# Fitting an antibody to a carboxymuconolactone decarboxylase-like protein

The target is a bacterial protein containing a carboxymuconolactone decarboxylase-like domain. Its site is mostly helical and rich in charged side chains, and the binder is an antibody Fv with a heavy chain (HC) and a light chain (LC). All structures and binding effects here are computed rather than measured, and may be mistaken.

Target sequence: MDERMKELFAIGASAAVNCHPCIEHHLAECDRLGIDRAQVKAAAEVGLMVNRGAAAKTRDKLDALLGKAESRTGGASSCGCSS

Starting design: VH: EVQLQESGPSLVKPSQTLSLTCSVTGDSVSTRLWSWIRKFPGNKLEYMGYIYFHGKTVYHPSLKSRISITRDTSKNQYYLQLNSVTTEDTATYYCARGSYNYWGQGTSVTVSS VL: DIVLTQSPATLSVTPGDSVSLSCRASQSVGNNLHWYQQKSHESPRLLIKYTSELMSGIPSRFSGSGSGTDFTLSINSVETEDFGMYFCQQNGKKPGTFGGGTKLEIK

Backbone model:
């Protein structure tokens, strides 16, 4: 696997799991390898997309276990802008 | 457009410290990787070291005991300091941004009595 | 340190000739081999990154090939503006290193 591709995956993975030290380390490696910052940003956005999905599932799990109308009040206003 | 300009003395005496400045326009010294490279009289190029966006530095092992790279974000400049120079440090010194598409013009430094 | 050996040291040609410049690494650098041009009184210019990826604005007469330890820069039909120094550079193994250069000059 091309080293540039490995670092782009690492950026995405780091963003998905909220590892700030990982983000700093791999961004530094991206710079050393001459990876275009537009590509780095795109990889990070993919990781953030995964993170949003995981956060939503965690909220669903907590609602299922804890139940109660008050625990659900924050989610009612979300629009169906994306899946 | 990103531009880099080296400045500093053209002549330094042996055992003194060489100090060079890279002035950057069109980009920020705090957001990218910035390097110093030198070209010896025989056309040999050498990476001296670089400073990352977060301020950490990496130096060529042969220079590690003598080299310092720093920056001043308010002036948008970064610096090379090379201690205890000898005639073997005579070279053209370049600053560059990490993708290496943007190089300064180079500054010639002679180390001589 | 990885040593990059460029050959020949000097290459004398007439405009219109096609040429190949060699860069050999002392150990494998994968595809992390880049080519620079430096004309007199100018700073180096990146021509090709990662063995064969031609940089934007560089004429298509330039091409790169190779892998591992053996790399070639080819110029198909040399033009007068192509004369100058050519350097290979690797950044796959730390520290990054440069070759000694090939001077391309008019015959």
């Amino acid at each position: 696997m091309d080293e540039r591709m490995k670092e782009l995956f690492a950026i995405g993975a780091s963003a998905a799991v909220n590892c700030h030290p990982c983000i700093e380390h791999h961004l530094a490696e991206c710079d050393r390898l001459g990876i275009d910052r537009a590509q780095v940003k795109a990889a990070a956005e993919v990781g953030l997309m995964v993170n949003r999905g995981a956060a939503a599932k965690t909220r669903d799990k907590l609602d299922a276990l804890l139940g109660k109308a008050e625990s659900r009040t924050g989610g009612a206003s979300s629009c169906g802008c994306s899946s | 457009e990103v531009q880099l300009q080296e400045s500093g003395p053209s002549l330094v005496k042996p055992s003194q410290t060489l100090s060079l400045t890279c002035s950057v326009t069109g980009d920020s010294v705090s957001t990218r990787l910035w390097s110093w490279i030198r070209k010896f009289p025989g056309n040999k190029l050498e990476y001296m070291g670089y400073i990352y966006f977060h301020g950490k530095t990496v130096y060529h092992p042969s220079l590690k005991s003598r080299i310092s790279i720093t920056r001043d974000t308010s002036k948008n400049q970064y610096y090379l300091q090379l201690n205890s120079v000898t005639t073997e440090d005579t070279a053209t010194y370049y600053c560059a941004r990490g993708s290496y598409n943007y190089w300064g013009q180079g500054t010639s430094v002679t180390v001589s009595s | 340190d990885i040593v990059l050996t460029q050959s020949p040291a000097t290459l004398s040609v007439t405009p219109g000739d096609s040429v190949s410049l060699s860069c050999r690494a002392s150990q494998s650098v994968g595809n992390n081999l880049h080519w620079y041009q430096q004309k007199s009184h100018e700073s180096p210019r990146l021509l090709i990154k990662y063995t064969s990826e031609l940089m934007s604005g560089i004429p298509s007469r330039f091409s790169g090939s190779g892998s591992g330890t053996d790399f070639t820069l080819s110029i198909n039909s040399v033009e007068t503006e192509d004369f100058g120094m050519y350097f290979c550079q690797q950044n796959g193994k730390k520290p990054g290193t440069f070759g000694g250069g090939t001077k391309l000059e008019i015959k």

Numbering runs sequentially along each chain. Binder residues are marked HC or LC, and unmarked residues belong to the target.

At the start, HC Leu33, HC Tyr50, LC Asn91 and LC Lys94 surround the target's Arg32. The HC also reaches Glu24, Leu27, Ala28, Asp31 and Arg37, while the LC meets Asp2, Arg4, Glu29 and Leu33. Each mutant is built from and compared with the best design so far, called the incumbent.

## The two Tyr50 residues and the surrounding loops

HC L33F + LC N32R + LC Y50L would impair recognition of the target. True?

Prediction: True, recognition would be severely impaired. In the incumbent, HC Leu33 rests against Asp31 and Arg32, LC Asn32 grazes Glu3 and Leu33, and LC Tyr50 lies against Arg4 while hydrogen-bonding to the Leu33 backbone. The mutant cannot be placed reliably, so its contacts offer no explanation.

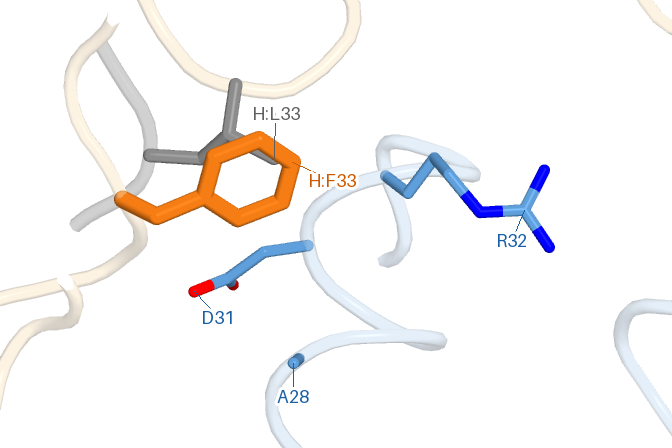
HC L33F, with the old side chain gray, the new one orange, and target Ala28, Asp31 and Arg32 blue. In every panel, a dashed line is a polar contact in that particular model; the text counts only contacts that most of the models share.

How would you rate HC S99D + HC Y100F + LC Y50Q as a modification to binding?

Prediction: Very harmful, most likely. LC Gln50 still meets Arg4 but lacks the tyrosine's bond to the Leu33 backbone, and neither new HC residue holds a contact. The links from HC Thr31 to Arg37, LC Asn31 to Asp2 and LC Glu53 to Arg4 also disappear, suggesting a widespread loosening.

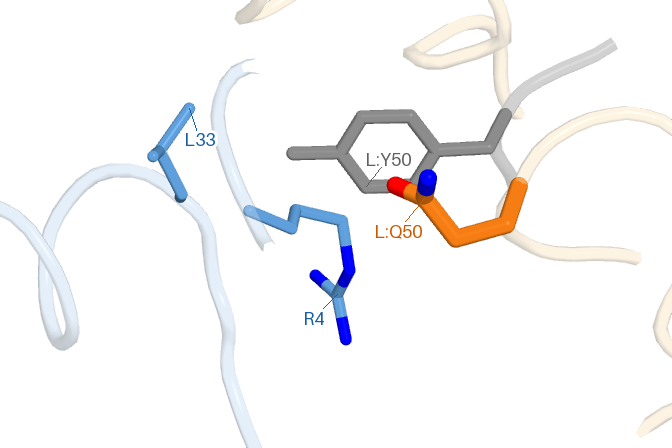
LC Y50Q beside target Arg4 and Leu33.

What is the expected binding outcome of HC R32I + HC L33F + HC Y50L?

Prediction: Probably diminished binding. HC Ile32 removes a positive charge near Arg37 and touches both it and Asp31, while HC Phe33 keeps the leucine's partners. However, HC Leu50 loses the tyrosine's contact with Arg32, HC Thr31 releases Arg37, and HC Phe53 leaves Glu24. These losses may outweigh the relief from repulsion.

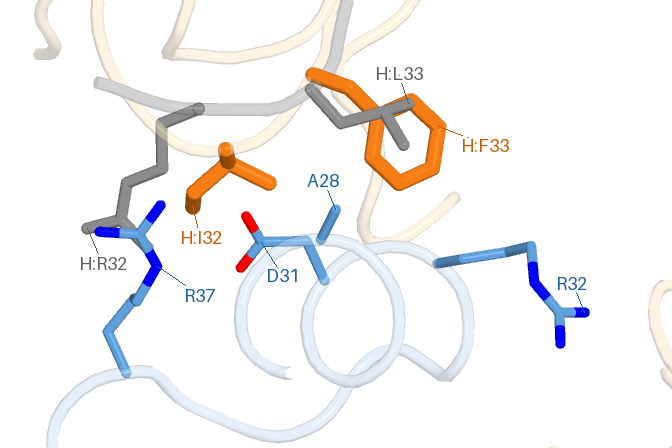
HC L33F + HC R32I with target Ala28, Asp31, Arg32 and Arg37.

Is the HC G98R + LC Y50D + LC N91S mutant expected to be a stronger binder?

Prediction: No, it is a much weaker one. The edits put a bulky arginine where HC Gly98 has no steady contact, remove the ring lying against Arg4, and shorten LC Asn91, which hydrogen-bonds to Arg32. No dependable bound structure emerges to show which matters most.

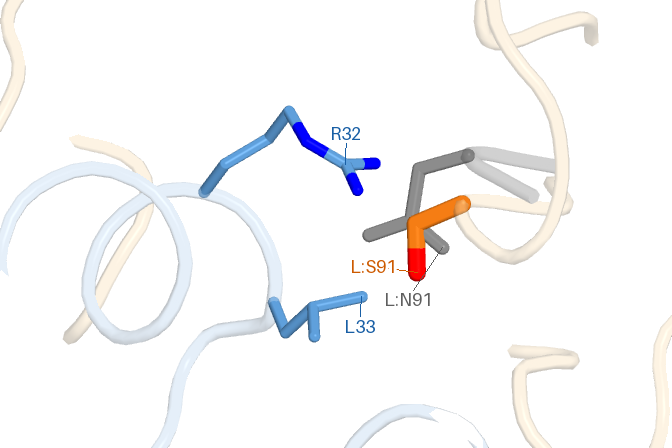
LC N91S near target Arg32 and Leu33.

## The third HC loop and the Arg37 edge

Is HC G98D + HC Y100R + LC N31Y likely to hurt the interaction?

Prediction: Yes, it likely hurts. HC Arg100 gains hydrogen bonds to the backbone of Leu33 and Gly34, but HC Asp98 brings a negative charge close to Asp31, probably an unfavorable pairing. LC Tyr31 also gives up the asparagine's bond to Asp2, and HC Thr31 loses its bond to Arg37.

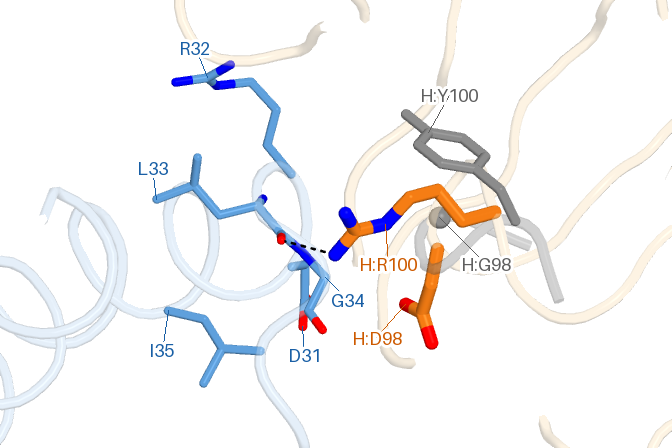
HC Y100R + HC G98D along target Asp31 to Ile35.

Would the antibody bind better or worse after HC R32G + HC Y52F + HC G98R?

Prediction: Far worse, apparently. Glycine removes the side chain resting on Arg37, phenylalanine drops the hydroxyl from the ring over Ala28, and arginine may crowd the space around HC position 98. Without a trustworthy model of this complex, crowding remains a guess.

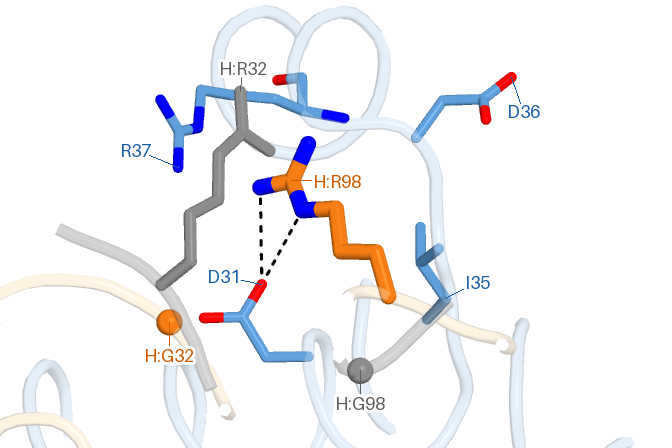
HC G98R + HC R32G with target Asp31, Ile35, Asp36 and Arg37.

HC T31R + LC N32K + LC N91E would impair recognition. True?

Prediction: True, and by a wide margin. The edits alter HC Thr31, whose backbone bonds to Arg37, the lightly engaged LC Asn32, and LC Asn91, a partner of Arg32. Lysine near Glu3 and glutamate near Arg32 look complementary, but the mutant finds no convincing placement in which to check those pairings.

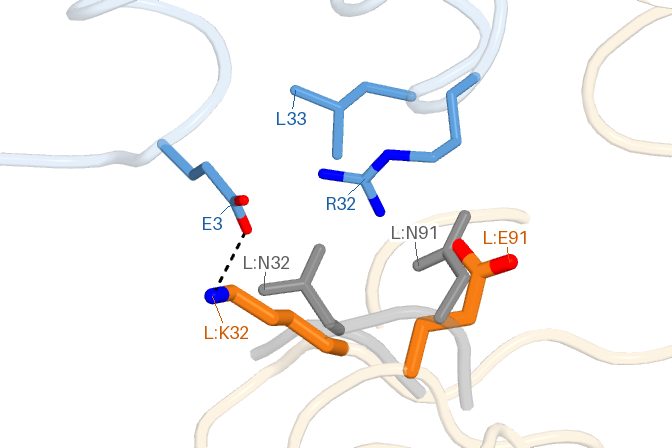
LC N91E + LC N32K with target Glu3, Arg32 and Leu33.

How does HC T31N + HC G98N + LC N91S rate as a change to binding?

Prediction: Harmful, most likely. HC Asn98 gains packing and a hydrogen bond with Asp31, but HC Asn31 only brushes Arg37. LC Ser91 keeps the bond from its own backbone to Arg32 while losing the one to the target's backbone, perhaps because serine is too short.

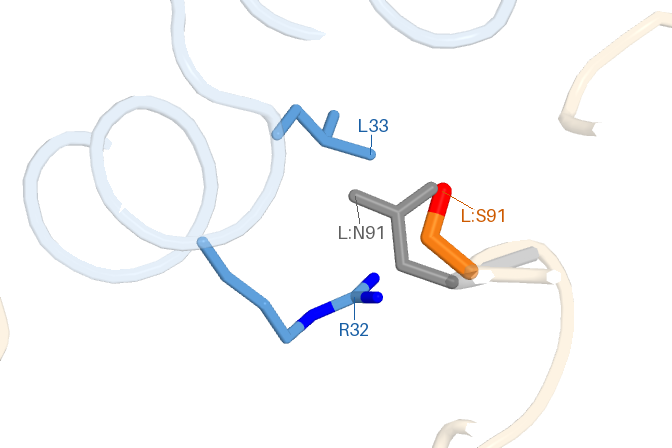
LC N91S beside target Arg32 and Leu33.

## Loops facing Glu3 and the central helix

What binding outcome is expected from HC S99G + LC G30S + LC G92L?

Prediction: Probably improved binding, and this mutant becomes the incumbent. LC Leu92 lies against Glu3, which the glycine does not engage, showing that even a charged residue offers carbon atoms to pack against. HC Gly99 skims Asp31 as well as Gly34, and LC Ser30 makes no lasting contact. The new packing plausibly helps, though no edit is tested alone.

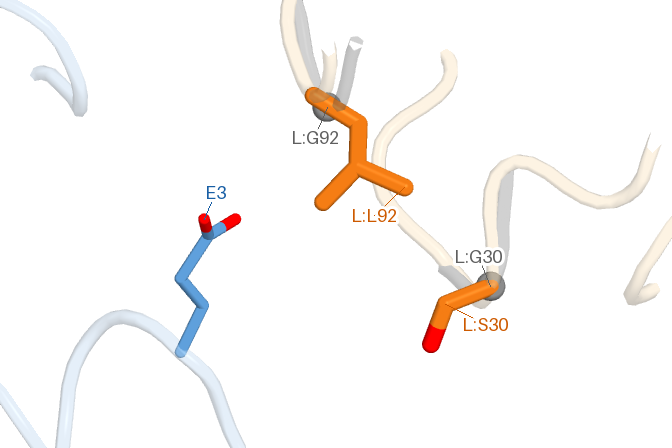
LC G92L + LC G30S with target Glu3.

Is HC Y50S + HC F53T + LC Y50N modelled as a stronger binder?

Prediction: No, far weaker. Small polar side chains replace three aromatic rings. HC Ser50 loses Arg32, HC Thr53 loses Glu24, Leu27 and Ala28, and LC Asn50 scarcely reaches Arg4 and Leu33. LC Asn31 also releases Asp2. A new salt bridge from LC Lys49 to Asp36 apparently cannot compensate.

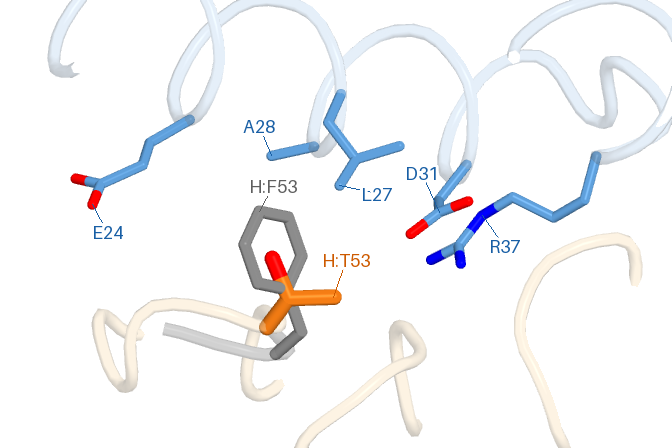
HC F53T facing target Glu24, Leu27 and Ala28.

Could you say whether HC L33H + HC G98A + HC G99T is likely to hurt the interaction?

Prediction: Yes, it likely hurts badly. HC His33 engages Asp31 with a hydrogen bond but abandons the leucine's packing against Arg32, which HC Tyr50 also loses. HC Thr99 settles against Gly34, and HC Ala98 still only grazes Asp31. Uncovering Arg32 may cost more than the new contacts return.

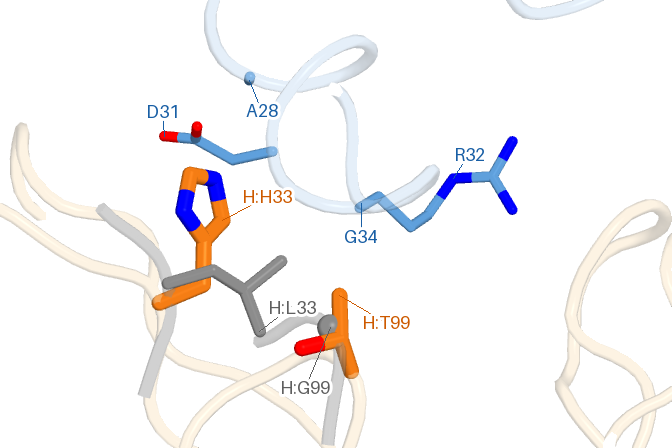
HC L33H + HC G99T with target Ala28, Asp31, Arg32 and Gly34.

Would binding be better or worse after HC R32L + HC Y50V + HC Y52L?

Prediction: Much worse, it seems. In the incumbent, HC Arg32 rests on Arg37, HC Tyr50 on Arg32 and HC Tyr52 on Ala28, with the last now also hydrogen-bonding to Glu29. Aliphatic side chains offer neither rings nor hydroxyls, but the mutant's placement is too uncertain to reveal what is lost.

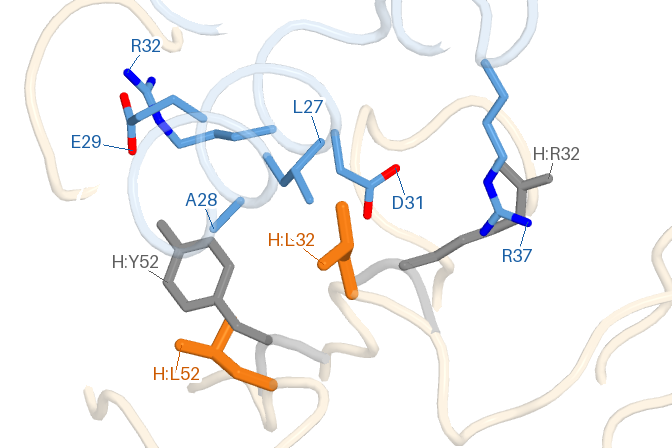
HC R32L + HC Y52L near target Ala28, Glu29, Arg32 and Arg37.

HC F53L + LC Y50E + LC E53Q would impair recognition. True?

Prediction: True, recognition would suffer greatly. HC Leu53 preserves the phenylalanine's contacts, which points suspicion at the LC. There, Arg4 loses both its tyrosine cover and its glutamate salt bridge, and the hydrogen bonds to Leu33 and Asp2 vanish. Gains elsewhere, including LC Lys49 pairing with Asp36, seem insufficient.

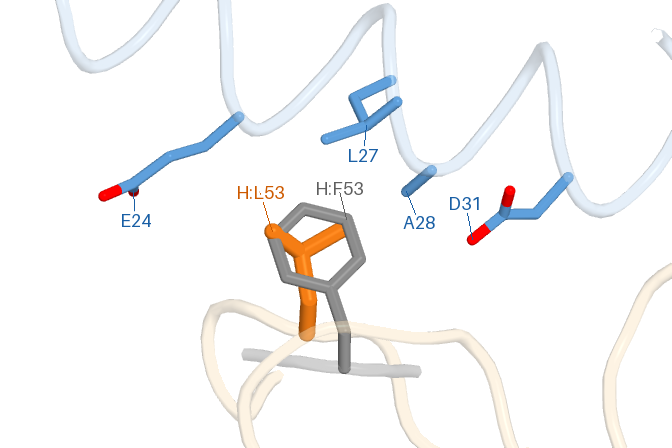
HC F53L with target Glu24, Leu27, Ala28 and Asp31.

## The Arg32 pocket and the second HC loop

How would you rate the effect of LC N91D + LC L92S + LC K94F on binding?

Prediction: Strongly harmful, most likely. LC Asp91 trades a bond to the Arg32 backbone for a salt bridge with its side chain. Meanwhile, LC Ser92 loses Glu3, and LC Phe94 gives up both the Glu29 salt bridge and the packing against Arg32. The new charge pair apparently cannot cover those losses.

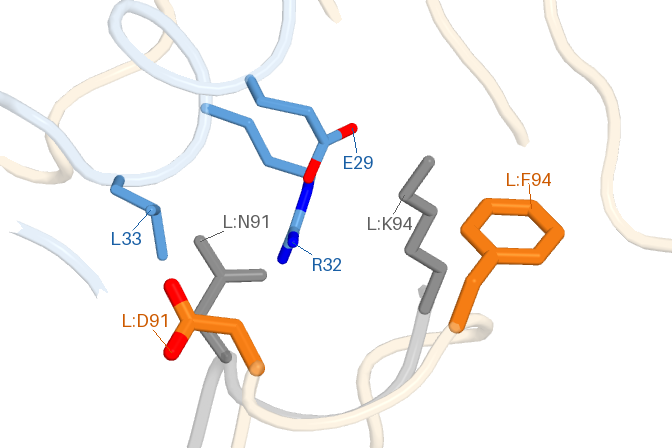
LC N91D + LC K94F with target Glu29, Arg32 and Leu33.

What is the expected outcome of HC R32D + HC Y50R + HC Y52L?

Prediction: Probably greatly diminished binding. Aspartate might suit Arg37 better than arginine does, but the other edits remove the rings against Arg32 and Ala28 and could put a positive charge beside Arg32. The complex is not modelled reliably enough to confirm either effect.

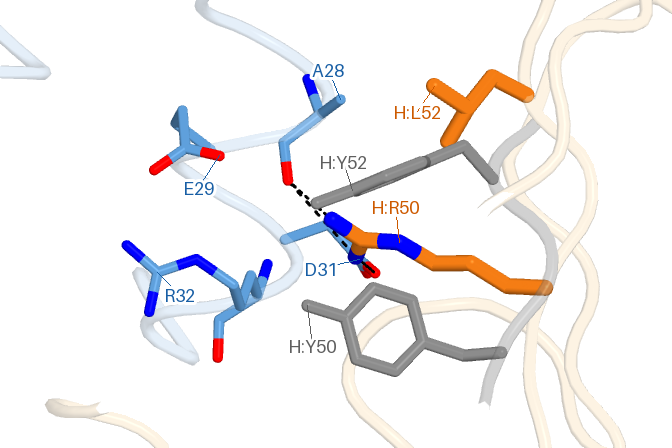
HC Y50R + HC Y52L with target Ala28, Glu29, Asp31 and Arg32.

Is the HC H54A + HC N101K + LC G96E mutant predicted to bind more strongly?

Prediction: Yes, more strongly, and it becomes the incumbent. Where glycine has no steady contact, LC Glu96 lies against Arg32 and forms a salt bridge, a plausible source of the gain. HC Ala54 has less contact with Glu24 than the histidine, and HC Lys101 stays unengaged. Elsewhere, HC Lys56 pairs with Glu24, and HC Leu33 gains Ala28 and a backbone bond to Asp31, although LC Asn91 releases the Arg32 backbone.

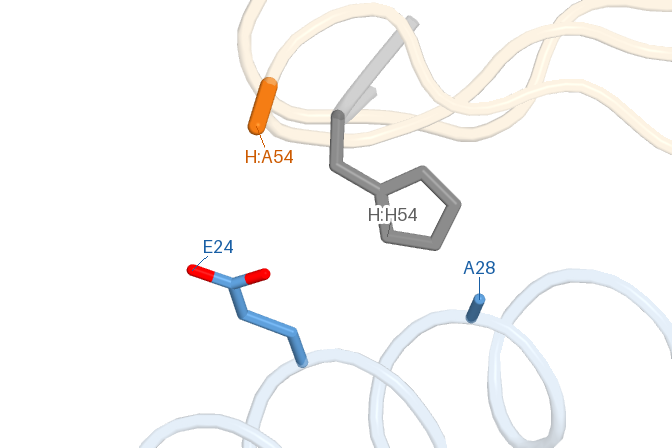
HC H54A near target Glu24 and Ala28.

Is HC K56Y + HC G99H + LC N91L likely to hurt the interaction?

Prediction: Yes, probably a great deal. HC Tyr56 forfeits the Glu24 salt bridge, and HC His99 exchanges the glycine's backbone-to-backbone bond with Asp31 for contact with Gly34. LC Leu91 retains its backbone bond to Arg32. Contacts also slip at HC Leu33 and LC Glu96, suggesting that added bulk prevents a close approach.

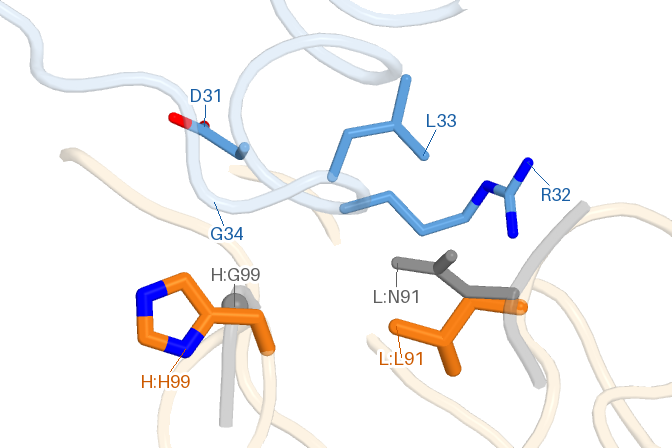
HC G99H + LC N91L along target Asp31 to Gly34.

Would the antibody bind better or worse after HC Y52T + HC F53P + HC Y100L?

Prediction: Better, and these edits are kept. HC Thr52 still meets Ala28, and HC Pro53 covers Leu27 and Ala28, leaving Glu24 to HC Ala54. HC Leu100 loses a faint touch on Arg32, and HC Lys56 loses its salt bridge, but HC Gly99 adds a backbone bond with Arg32. Smaller side chains may let the loops seat more snugly.

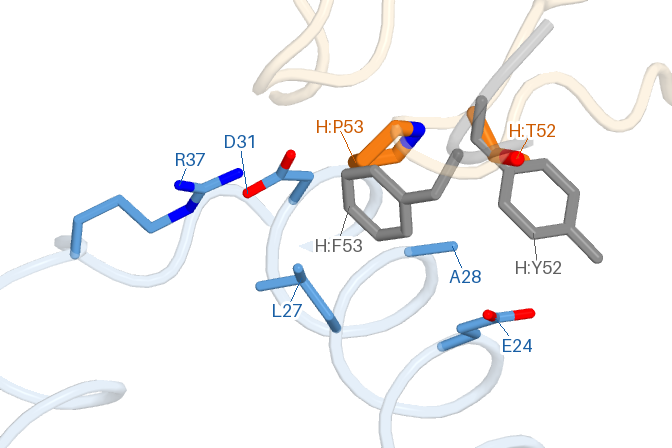
HC F53P + HC Y52T facing target Glu24, Leu27 and Ala28.

## The whole interface

The best design combines HC S99G + LC G30S + LC G92L, then HC H54A + HC N101K + LC G96E, then HC Y52T + HC F53P + HC Y100L. It is predicted to bind far better than the start, with a confidently modelled interface.

Final design: VH: EVQLQESGPSLVKPSQTLSLTCSVTGDSVSTRLWSWIRKFPGNKLEYMGYITPAGKTVYHPSLKSRISITRDTSKNQYYLQLNSVTTEDTATYYCARGGLKYWGQGTSVTVSS VL: DIVLTQSPATLSVTPGDSVSLSCRASQSVSNNLHWYQQKSHESPRLLIKYTSELMSGIPSRFSGSGSGTDFTLSINSVETEDFGMYFCQQNLKKPETFGGGTKLEIK

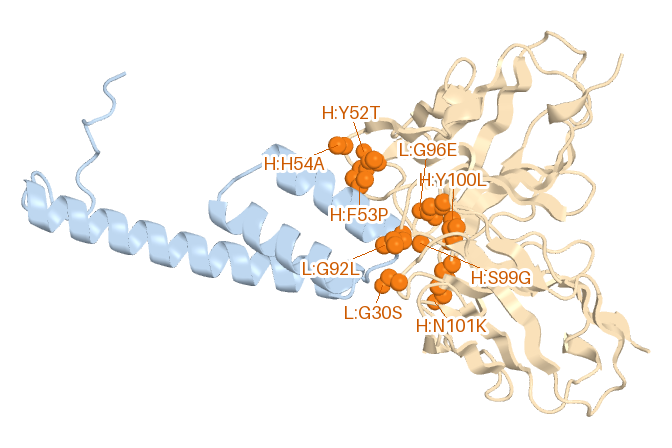
The final complex, with the target pale blue, the binder pale orange, and side chains that differ from the start as orange spheres.

What does this target want? Because the edits come in groups, each preference is an inference. The predictions favor enclosing Arg32 with leucine at HC 33, tyrosine at HC 50, asparagine at LC 91 and an acidic side chain at LC 96, while LC Lys94 also pairs with Glu29. Near the target's N-terminus, they favor LC Tyr50 and LC Glu53 for Arg4, LC Asn31 for Asp2, and leucine at LC 92 against Glu3.

Along the helix, they favor glycine at HC 98 and 99, the latter bonding backbone to backbone with Asp31 and Arg32, and keeping HC Thr31 bonded to Arg37. Compact residues suit HC 52 to 54 provided they still cover Glu24, Leu27 and Ala28. The predictions disfavor replacing either Tyr50, enlarging HC 98 or 99, and gaining a new polar contact at the expense of existing packing.